Student: The target is the HTH-type transcriptional repressor ComR from Nocardiaceae: MLDGMTSPWSVRAARERSETDRHRALLDAAAEVFIERGYAATTVAAITARAGVSRATMYVYFASKDEIFHALATRVRDEFLAAQEPDLTDSDPREMLRATIESFAEAVLHAGPLLRLIEERGTVDPRIGELAAEISERPIRRFTRYLDREHRAGTITPAAPVRVVAETVGYALTRGILDRRADPPPARARYLEQMRRIAETLLGLRPAAENSA

The starting minibinder is: MANLFDGLSDEEKFALFAAMRARAEYLRERRRNGDPDDDFWDLDDLLDEYDRFEEAFEREEAER

Predicted complex (target, then binder):
Amino acid sequence: MLDGMTSPWSVRAARERSETDRHRALLDAAAEVFIERGYAATTVAAITARAGVSRATMYVYFASKDEIFHALATRVRDEFLAAQEPDLTDSDPREMLRATIESFAEAVLHAGPLLRLIEERGTVDPRIGELAAEISERPIRRFTRYLDREHRAGTITPAAPVRVVAETVGYALTRGILDRRADPPPARARYLEQMRRIAETLLGLRPAAENSA
Amino acid sequence: MANLFDGLSDEEKFALFAAMRARAEYLRERRRNGDPDDDFWDLDDLLDEYDRFEEAFEREEAER
């Protein structure tokens, strides 16, 4: 079953896995170098040294630093959007809001410094700019559609158009979590609580004290 | 007159206003660069809403 039993289709599968591993290793190394040095100071040589491969090997996968960064930004976009697909069929708006804020904050922490780099590079490279826009806008569209449904159903009473709430809170979460990435966990938790309280108020989910009799 | 800022502490109001200004600037830049079709809102309409809320904040601060 091992070496002496390998068939042509087993050899192809093993080669494809090795190339996939090499591609992933290059992107992981690139992420580290871009975070350490920023886009402008990163070189192909630095990436290949970090990945432990030759430049010739790297050029099998990517034509340039720009293409490496585009592939990395694409991966970040995909991972970021996938992390924010919680089940929004729950009819409890307060719980849904909490889950949405927590999920978004975790995705921001996971993507970390790469979000800032993607945003910065997007100002000069339109392909990266579209990825940055997707990261910034698609979770907000999804959340806005949910809030529109709840508003039409009468389960929330927004003080502002739900898109303004979603746009504003989503931006605040992104900037605030990135700015507090190195802060102690209690400071980040306090910020999240502040944002949740603001969102609850704007959506007519506060004050809970009026419901006690 | 209930308004957007009722029920928020002063710190929360400032945080909300700062976030609103920063997001509006992002959206203005997006409009200048050509925004794809937005199923929910025209960017012009959305930015008009931001302008209204910024004016409301400024009015409330003046009445302190």
């Amino acid at each position: 079953m091992l070496d002496g039993m390998t068939s042509p289709w087993s050899v192809r599968a093993a080669r494809e896995r090795s190339e996939t591993d090499r591609h992933r290793a290059l992107l992981d190394a690139a992420a580290e170098v871009f975070i350490e040095r920023g886009y402008a100071a990163t070189t192909v040589a630095a990436i290949t040294a970090r990945a432990g491969v030759s430049r010739a090997t790297m050029y099998v996968y990517f034509a340039s630093k720009d293409e490496i960064f585009h592939a990395l930004a694409t991966r970040v976009r995909d991972e970021f959007l996938a992390a924010q697909e919680p089940d929004l069929t729950d009819s409890d708006p307060r719980e849904m809001l909490r889950a949405t804020i927590e999920s978004f904050a975790e995705a921001v922490l996971h993507a970390g410094p790469l979000l800032r780099l993607i945003e910065e590079r997007g100002t000069v490279d339109p392909r990266i700019g579209e990825l940055a826009a997707e990261i910034s806008e698609r979770p907000i569209r999804r959340f806005t559609r949910y809030l529109d449904r709840e508003h039409r159903a009468g389960t929330i009473t927004p003080a502002a158009p739900v898109r303004v709430v979603a746009e504003t809170v989503g931006y605040a979460l992104t900037r605030g979590i990135l700015d507090r990435r190195a802060d102690p966990p209690p400071a980040r938790a306090r910020y999240l609580e502040q944002m949740r309280r603001i969102a609850e108020t704007l959506l007519g989910l506060r004050p809970a004290a009026e419901n006690s009799a | 007159m209930a308004n957007l800022f009722d029920g928020l502490s002063d710190e929360e109001k400032f945080a909300l206003f700062a976030a609103m200004r920063a997001r509006a600037e992002y959206l203005r830049e997006r409009r200048r660069n050509g925004d794809p079709d937005d199923d929910f809102w025209d960017l012009d309409d959305l930015l008009d809403e931001y302008d209204r809320f910024e004016e409301a904040f400024e009015r409330e601060e003046a009445e302190r």

All structures and binding effects here come from computation rather than measurement.

What happens with threonine in place of the binder's Glu12, alanine in place of Glu49 and tyrosine in place of Phe53?

Tutor: This variant is predicted to weaken binding sharply, with no reliable pose. Originally, Glu12 in helix 1 forms a salt bridge with target Arg197, while Glu49 and Phe53 in helix 2 rest on target Pro161. Losing the bridge may contribute.

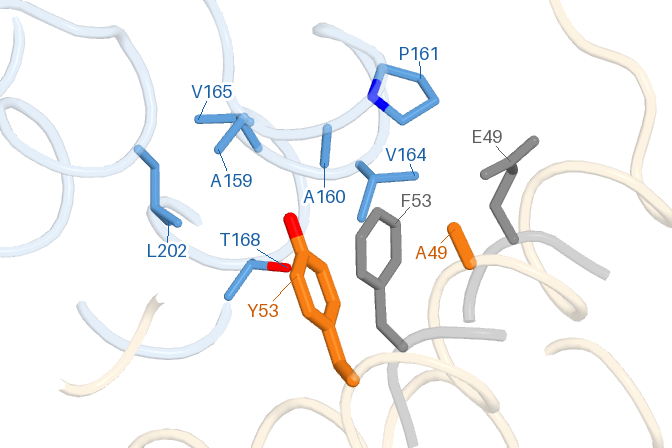
Tyrosine and alanine in place of Phe53 and Glu49 near Pro161 and Val164, with old side chains gray, new ones orange and target residues blue. In every panel, a dashed line is a polar contact in that particular model; the discussion ignores those that don't recur across predictions.

Student: And methionine in place of Arg23, alanine in place of Arg30 and isoleucine in place of Arg31?

Tutor: Binding is predicted to weaken greatly, and the placement is uncertain. These helix 1 mutations remove Arg23's salt bridge to target Glu167 and Arg30's to target Glu137, plausibly costing charge complementarity. Arg31 has no steady contact.

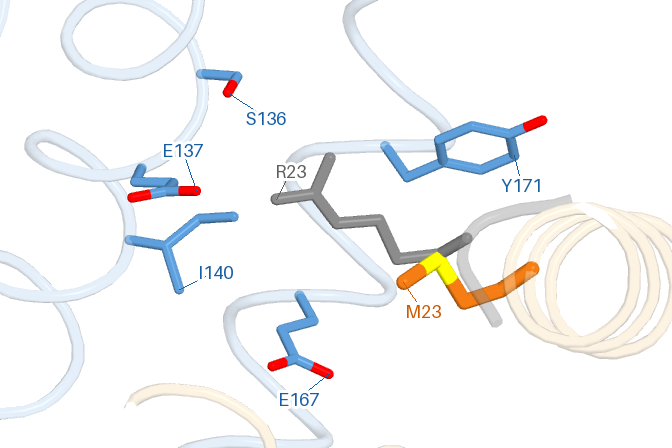
Methionine in place of Arg23, near target Glu167 and Tyr171.

Student: What about methionine in place of Ala19, lysine in place of Arg23, histidine in place of Glu49 and tryptophan in place of Tyr50?

Tutor: They are predicted to weaken binding severely, leaving no dependable pose. Ala19 in helix 1 grazes target Thr168, to which Tyr50 in helix 2 hydrogen-bonds, so larger side chains might crowd that spot.

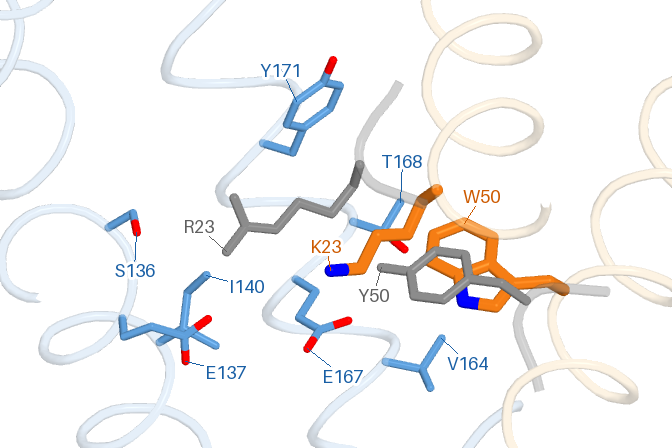
Lysine and tryptophan in place of Arg23 and Tyr50, near target Glu167 and Thr168.

Student: Suppose we put methionine in place of Arg23, tryptophan in place of Phe40, tyrosine in place of Trp41 and histidine in place of Leu46?

Tutor: That is predicted to weaken binding substantially. Met23 loses arginine's salt bridge, while loop residue Trp40 still lies against target Arg141. Neighboring Tyr41 and helix 2's His46 gain hydrogen bonds to target Glu167, so the contacts don't readily explain so large a drop.

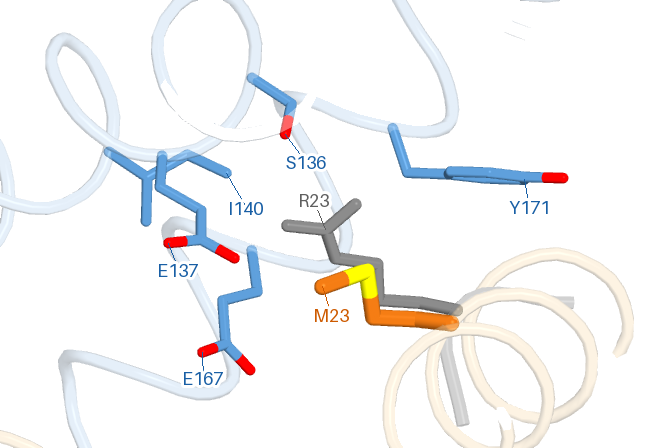
Methionine in place of Arg23, beside target Ser136 and Glu167.

Student: How about leucine in place of Glu12 and methionine in place of Leu16?

Tutor: The pair is predicted to weaken binding greatly, without a trustworthy pose. Leucine cannot pair with target Arg197, and flexible methionine may fit target Leu202 less well than helix 1's Leu16 does.

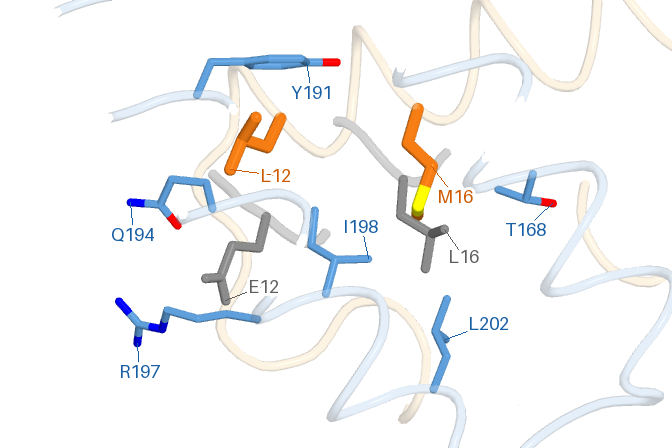
Leucine and methionine in place of Glu12 and Leu16, near target Arg197 and Leu202.

Student: Serine in place of Met20, with asparagine in place of Tyr50?

Tutor: Binding is predicted to weaken steeply, and no clear pose emerges. Met20 in helix 1 sits against target Thr168, and Tyr50 against target Val164. Smaller polar residues probably leave that surface poorly covered.

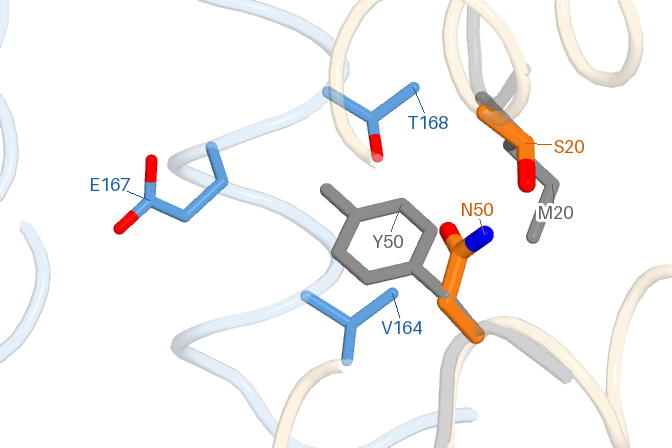
Serine and asparagine in place of Met20 and Tyr50, overlaid on the earlier pose near target Val164 and Thr168.

Student: What of tyrosine in place of Arg23 and histidine in place of Tyr26?

Tutor: This is predicted to weaken binding. Tyr23 offers target Glu167 a hydrogen bond instead of a salt bridge. His26, also in helix 1, meets target Tyr171 but lacks tyrosine's hydrogen bond to target Glu137. Either change could matter.

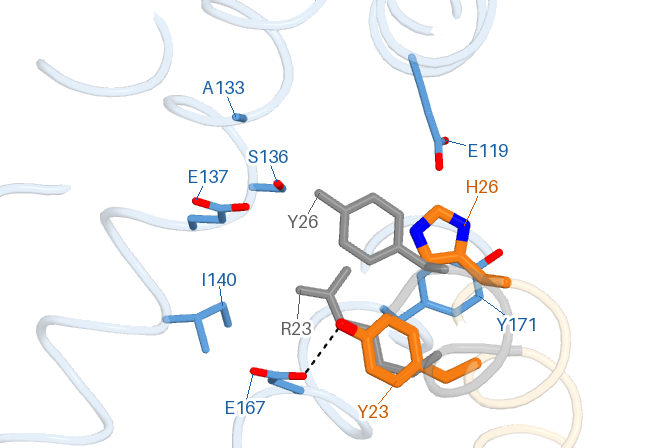
Tyrosine and histidine in place of Arg23 and Tyr26, near target Glu137, Glu167 and Tyr171.

Student: And isoleucine in place of Ala15, aspartate in place of Phe40 and tyrosine in place of Trp41?

Tutor: The trio is predicted to strengthen binding and replaces the starting design as the current lead. In helix 1, Ile15 nestles against target Tyr191 and Ile198, where alanine hardly reached. Asp40 and the binder's Asp38 gain salt bridges to target Arg141, and Tyr41 stays on target Arg163. Hydrophobic filling and charge pairing may both help.

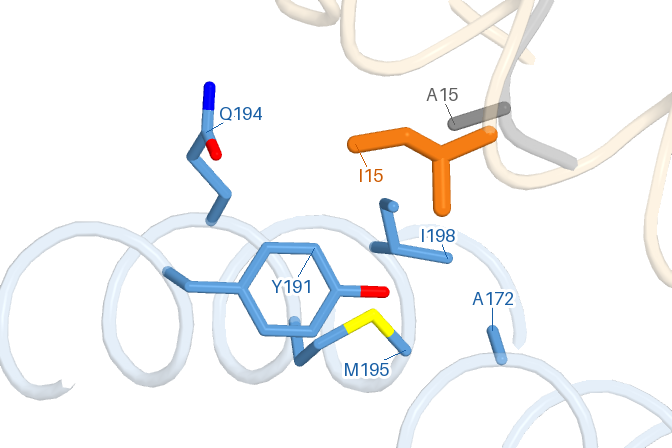
Isoleucine in place of Ala15, near target Tyr191 and Ile198.

Student: What about methionine in place of Glu12 and leucine in place of Ala19?

Tutor: They are predicted to weaken binding heavily, with the pose unresolved. The bridge to target Arg197 is again impossible, and leucine may be too large where Ala19 meets target Ala172.

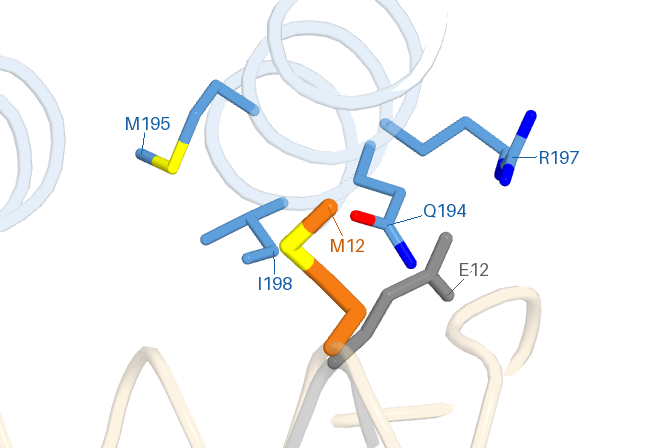
Methionine in place of Glu12, overlaid on the earlier pose near target Arg197.

Student: Now phenylalanine in place of both Leu8 and Glu11, histidine in place of Leu16 and tyrosine in place of Leu27?

Tutor: Binding is predicted to weaken drastically, with no convincing placement. Loop residue Leu8 and Leu16 both cover target Ile198, which may suit aliphatic side chains better than rings. In helix 1, Glu11 hydrogen-bonds to target Gln194, as phenylalanine cannot, while Leu27 only brushes target Glu167.

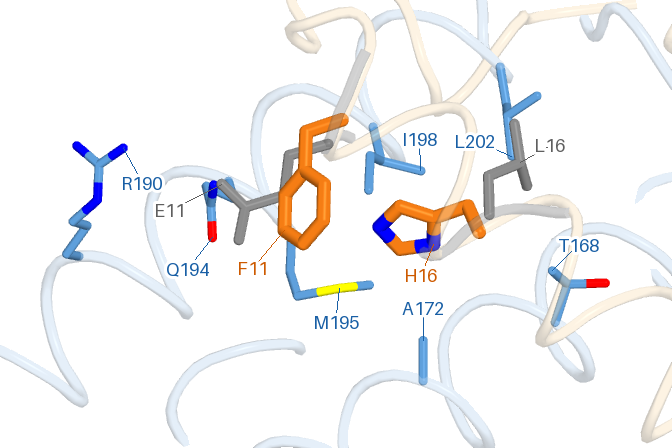
Phenylalanine and histidine in place of Glu11 and Leu16, overlaid on the earlier pose near target Gln194 and Ile198.

Student: Aspartate in place of Glu11, alanine in place of Ile15, tyrosine in place of Glu49 and leucine in place of Tyr50?

Tutor: This too is predicted to weaken binding greatly, leaving the pose in doubt. It gives up Ile15's hydrophobic bulk and Tyr50's hydroxyl, which in the current lead bonds to target Glu167. Both are plausible costs.

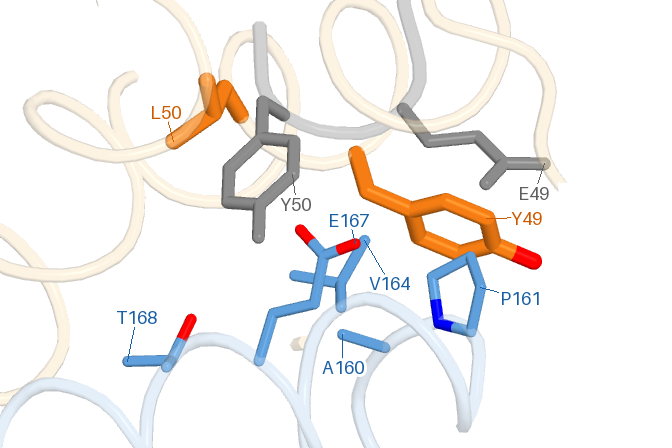
Tyrosine and leucine in place of Glu49 and Tyr50, overlaid on the earlier pose near target Pro161 and Glu167.

Student: How do histidine in place of Arg30 and leucine in place of Phe53 fare?

Tutor: Predicted binding stays about level, so the current lead stands. Arg30 by now scarcely reaches target Glu137, and His30 only skims target Thr123. Leu53 makes lighter contact with target Ala160 and Val164, suggesting the ring is dispensable.

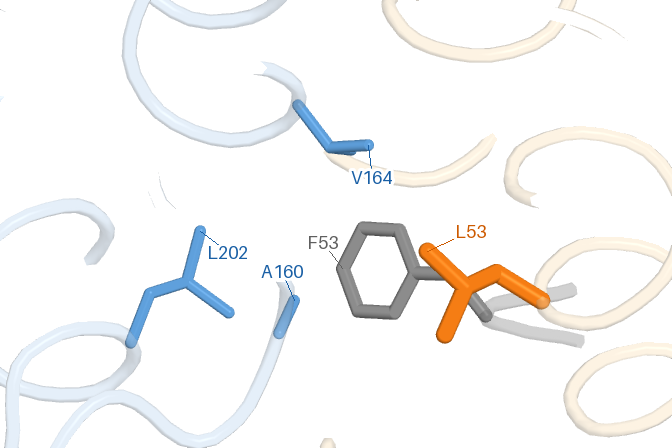
Leucine in place of Phe53, near target Ala160, Val164 and Leu202.

Student: And histidine in place of both Ala18 and Leu46?

Tutor: This variant is predicted to strengthen binding and becomes the current lead. His46 keeps leucine's contact with target Arg163 and adds a hydrogen bond to target Glu167. His18 in helix 1 just grazes target Tyr171, which alanine missed. The new bond is a plausible cause, though His46 also appeared in an earlier losing variant.

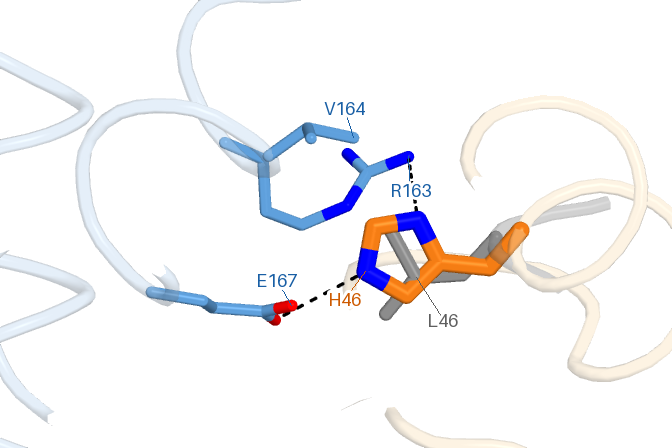
Histidine in place of Leu46, near target Arg163 and Glu167.

Student: What about alanine in place of Leu4 and lysine in place of Ala19?

Tutor: Binding is predicted to weaken markedly, with no credible pose. Leu4, in the opening loop, touches target Ala159. Ala19 fits against target Thr168 and Ala172, where a long, charged side chain probably lacks room.

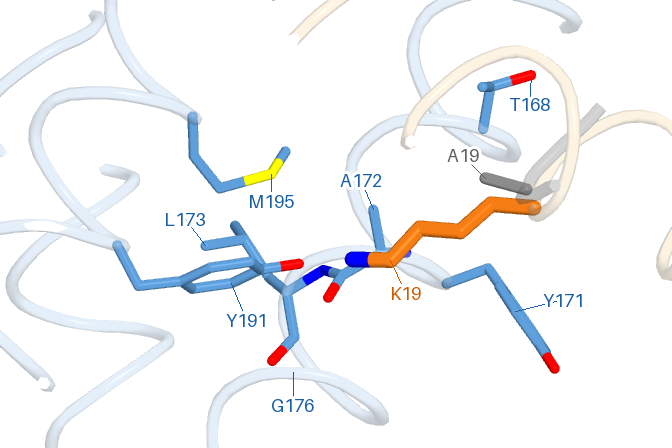
Lysine in place of Ala19, overlaid on the earlier pose near target Thr168 and Ala172.

Student: Isoleucine in place of Leu4, leucine in place of Arg23 and asparagine in place of Glu49?

Tutor: These are predicted to weaken binding. Leu23 trades salt bridges with target Glu137 and Glu167 for packing against target Glu167, Thr168 and Tyr171. Ile4 additionally reaches target Leu202, and Asn49 stays on target Pro161. The binder's Leu16 loses target Ile198, but no single cause stands out.

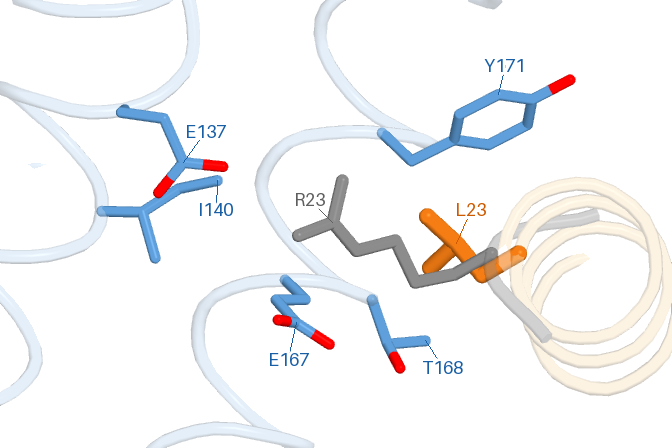
Leucine in place of Arg23, near target Glu167, Thr168 and Tyr171.

Student: Then tryptophan in place of Glu12, leucine in place of Ala22 and glutamate in place of Asp40?

Tutor: They are predicted to weaken binding profoundly, and the pose is unreliable. Tryptophan cannot form the salt bridge to target Arg197, and leucine may crowd target Tyr171, which helix 1's Ala22 touches. Glu40 keeps the charge that pairs with target Arg141.

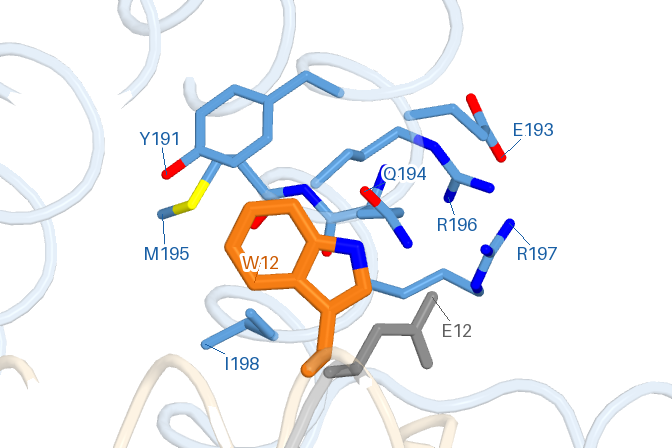
Tryptophan in place of Glu12, overlaid on the earlier pose near target Arg197 and Ile198.

Student: What about alanine in place of Phe14, leucine in place of both Arg23 and Phe53, and asparagine in place of Glu49?

Tutor: The combination is predicted to strengthen binding, making it the current lead. Leu23 again lies against target Tyr171, Asn49 against Pro161, and Leu53 against Ala160 and Leu202. Position 14 in helix 1 has no steady contact either way. Leu23 and Asn49 also featured in a losing variant, so their value seems to depend on context, which the contacts don't explain.

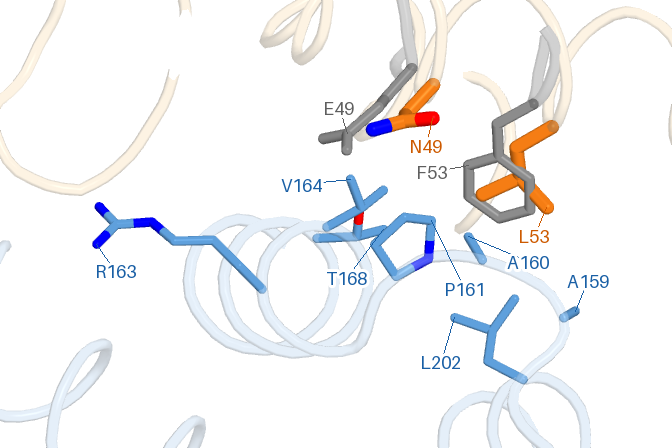
Asparagine and leucine in place of Glu49 and Phe53, near target Pro161 and Leu202.

Student: And leucine in place of Glu11, with alanine in place of Asp40?

Tutor: Predicted binding is essentially unchanged, so neither mutation is kept. Leu11 loses the hydrogen bond to target Gln194. Ala40 loses salt bridges to target Arg141 and Arg163, but also escapes the like charge of target Glu137, which may compensate.

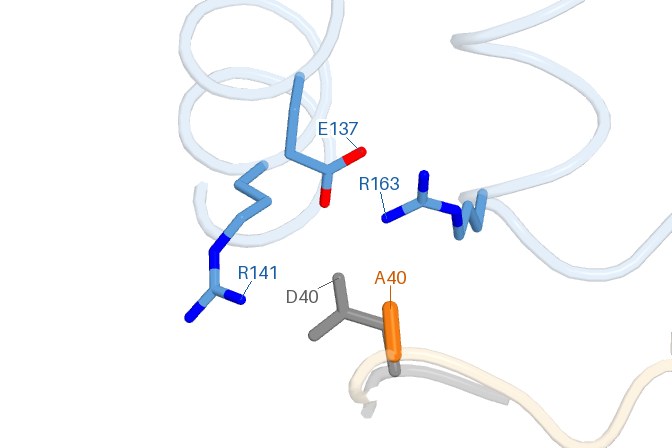
Alanine in place of Asp40, near target Glu137, Arg141 and Arg163.

Student: Which design comes out best overall?

Tutor: The current lead, which is predicted to bind far more strongly than the start, with a confidently modelled interface. It carries Ala14, Ile15, His18, Leu23, Asp40, Tyr41, His46, Asn49 and Leu53: MANLFDGLSDEEKAILFHAMRALAEYLRERRRNGDPDDDDYDLDDHLDNYDRLEEAFEREEAER

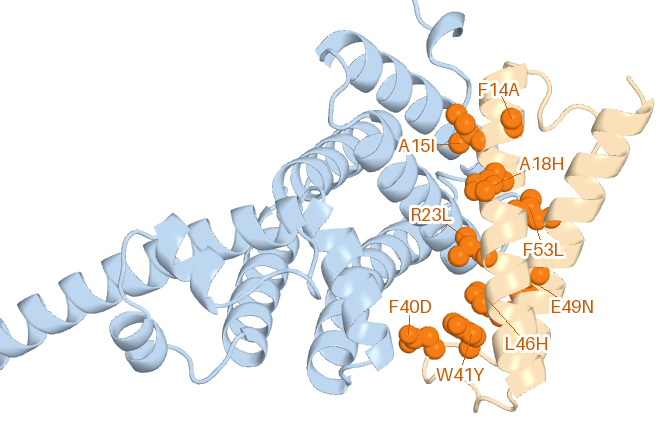
The final complex, with the target pale blue, the binder pale orange and side chains that differ from the start as orange spheres.

Student: So what does this target want from a binder?

Tutor: The predictions favor aliphatic side chains at binder positions 8, 15 and 16 around target Ile198, with Glu12 pairing with target Arg197. Small residues at binder positions 19 and 22 suit target Tyr171, and Leu23 can join them in the right context. The binder's His46 and Tyr50 supply hydrogen bonds to target Glu167, while its Tyr41 covers target Arg163. Leucine suffices at binder position 53, and the charges at 11 and 40 appear negotiable.

The predictions discourage replacing Glu12 or Tyr50, or enlarging Ala19, since every such variant fares far worse. Mutations always come in groups here, however, so each single-position preference remains an inference.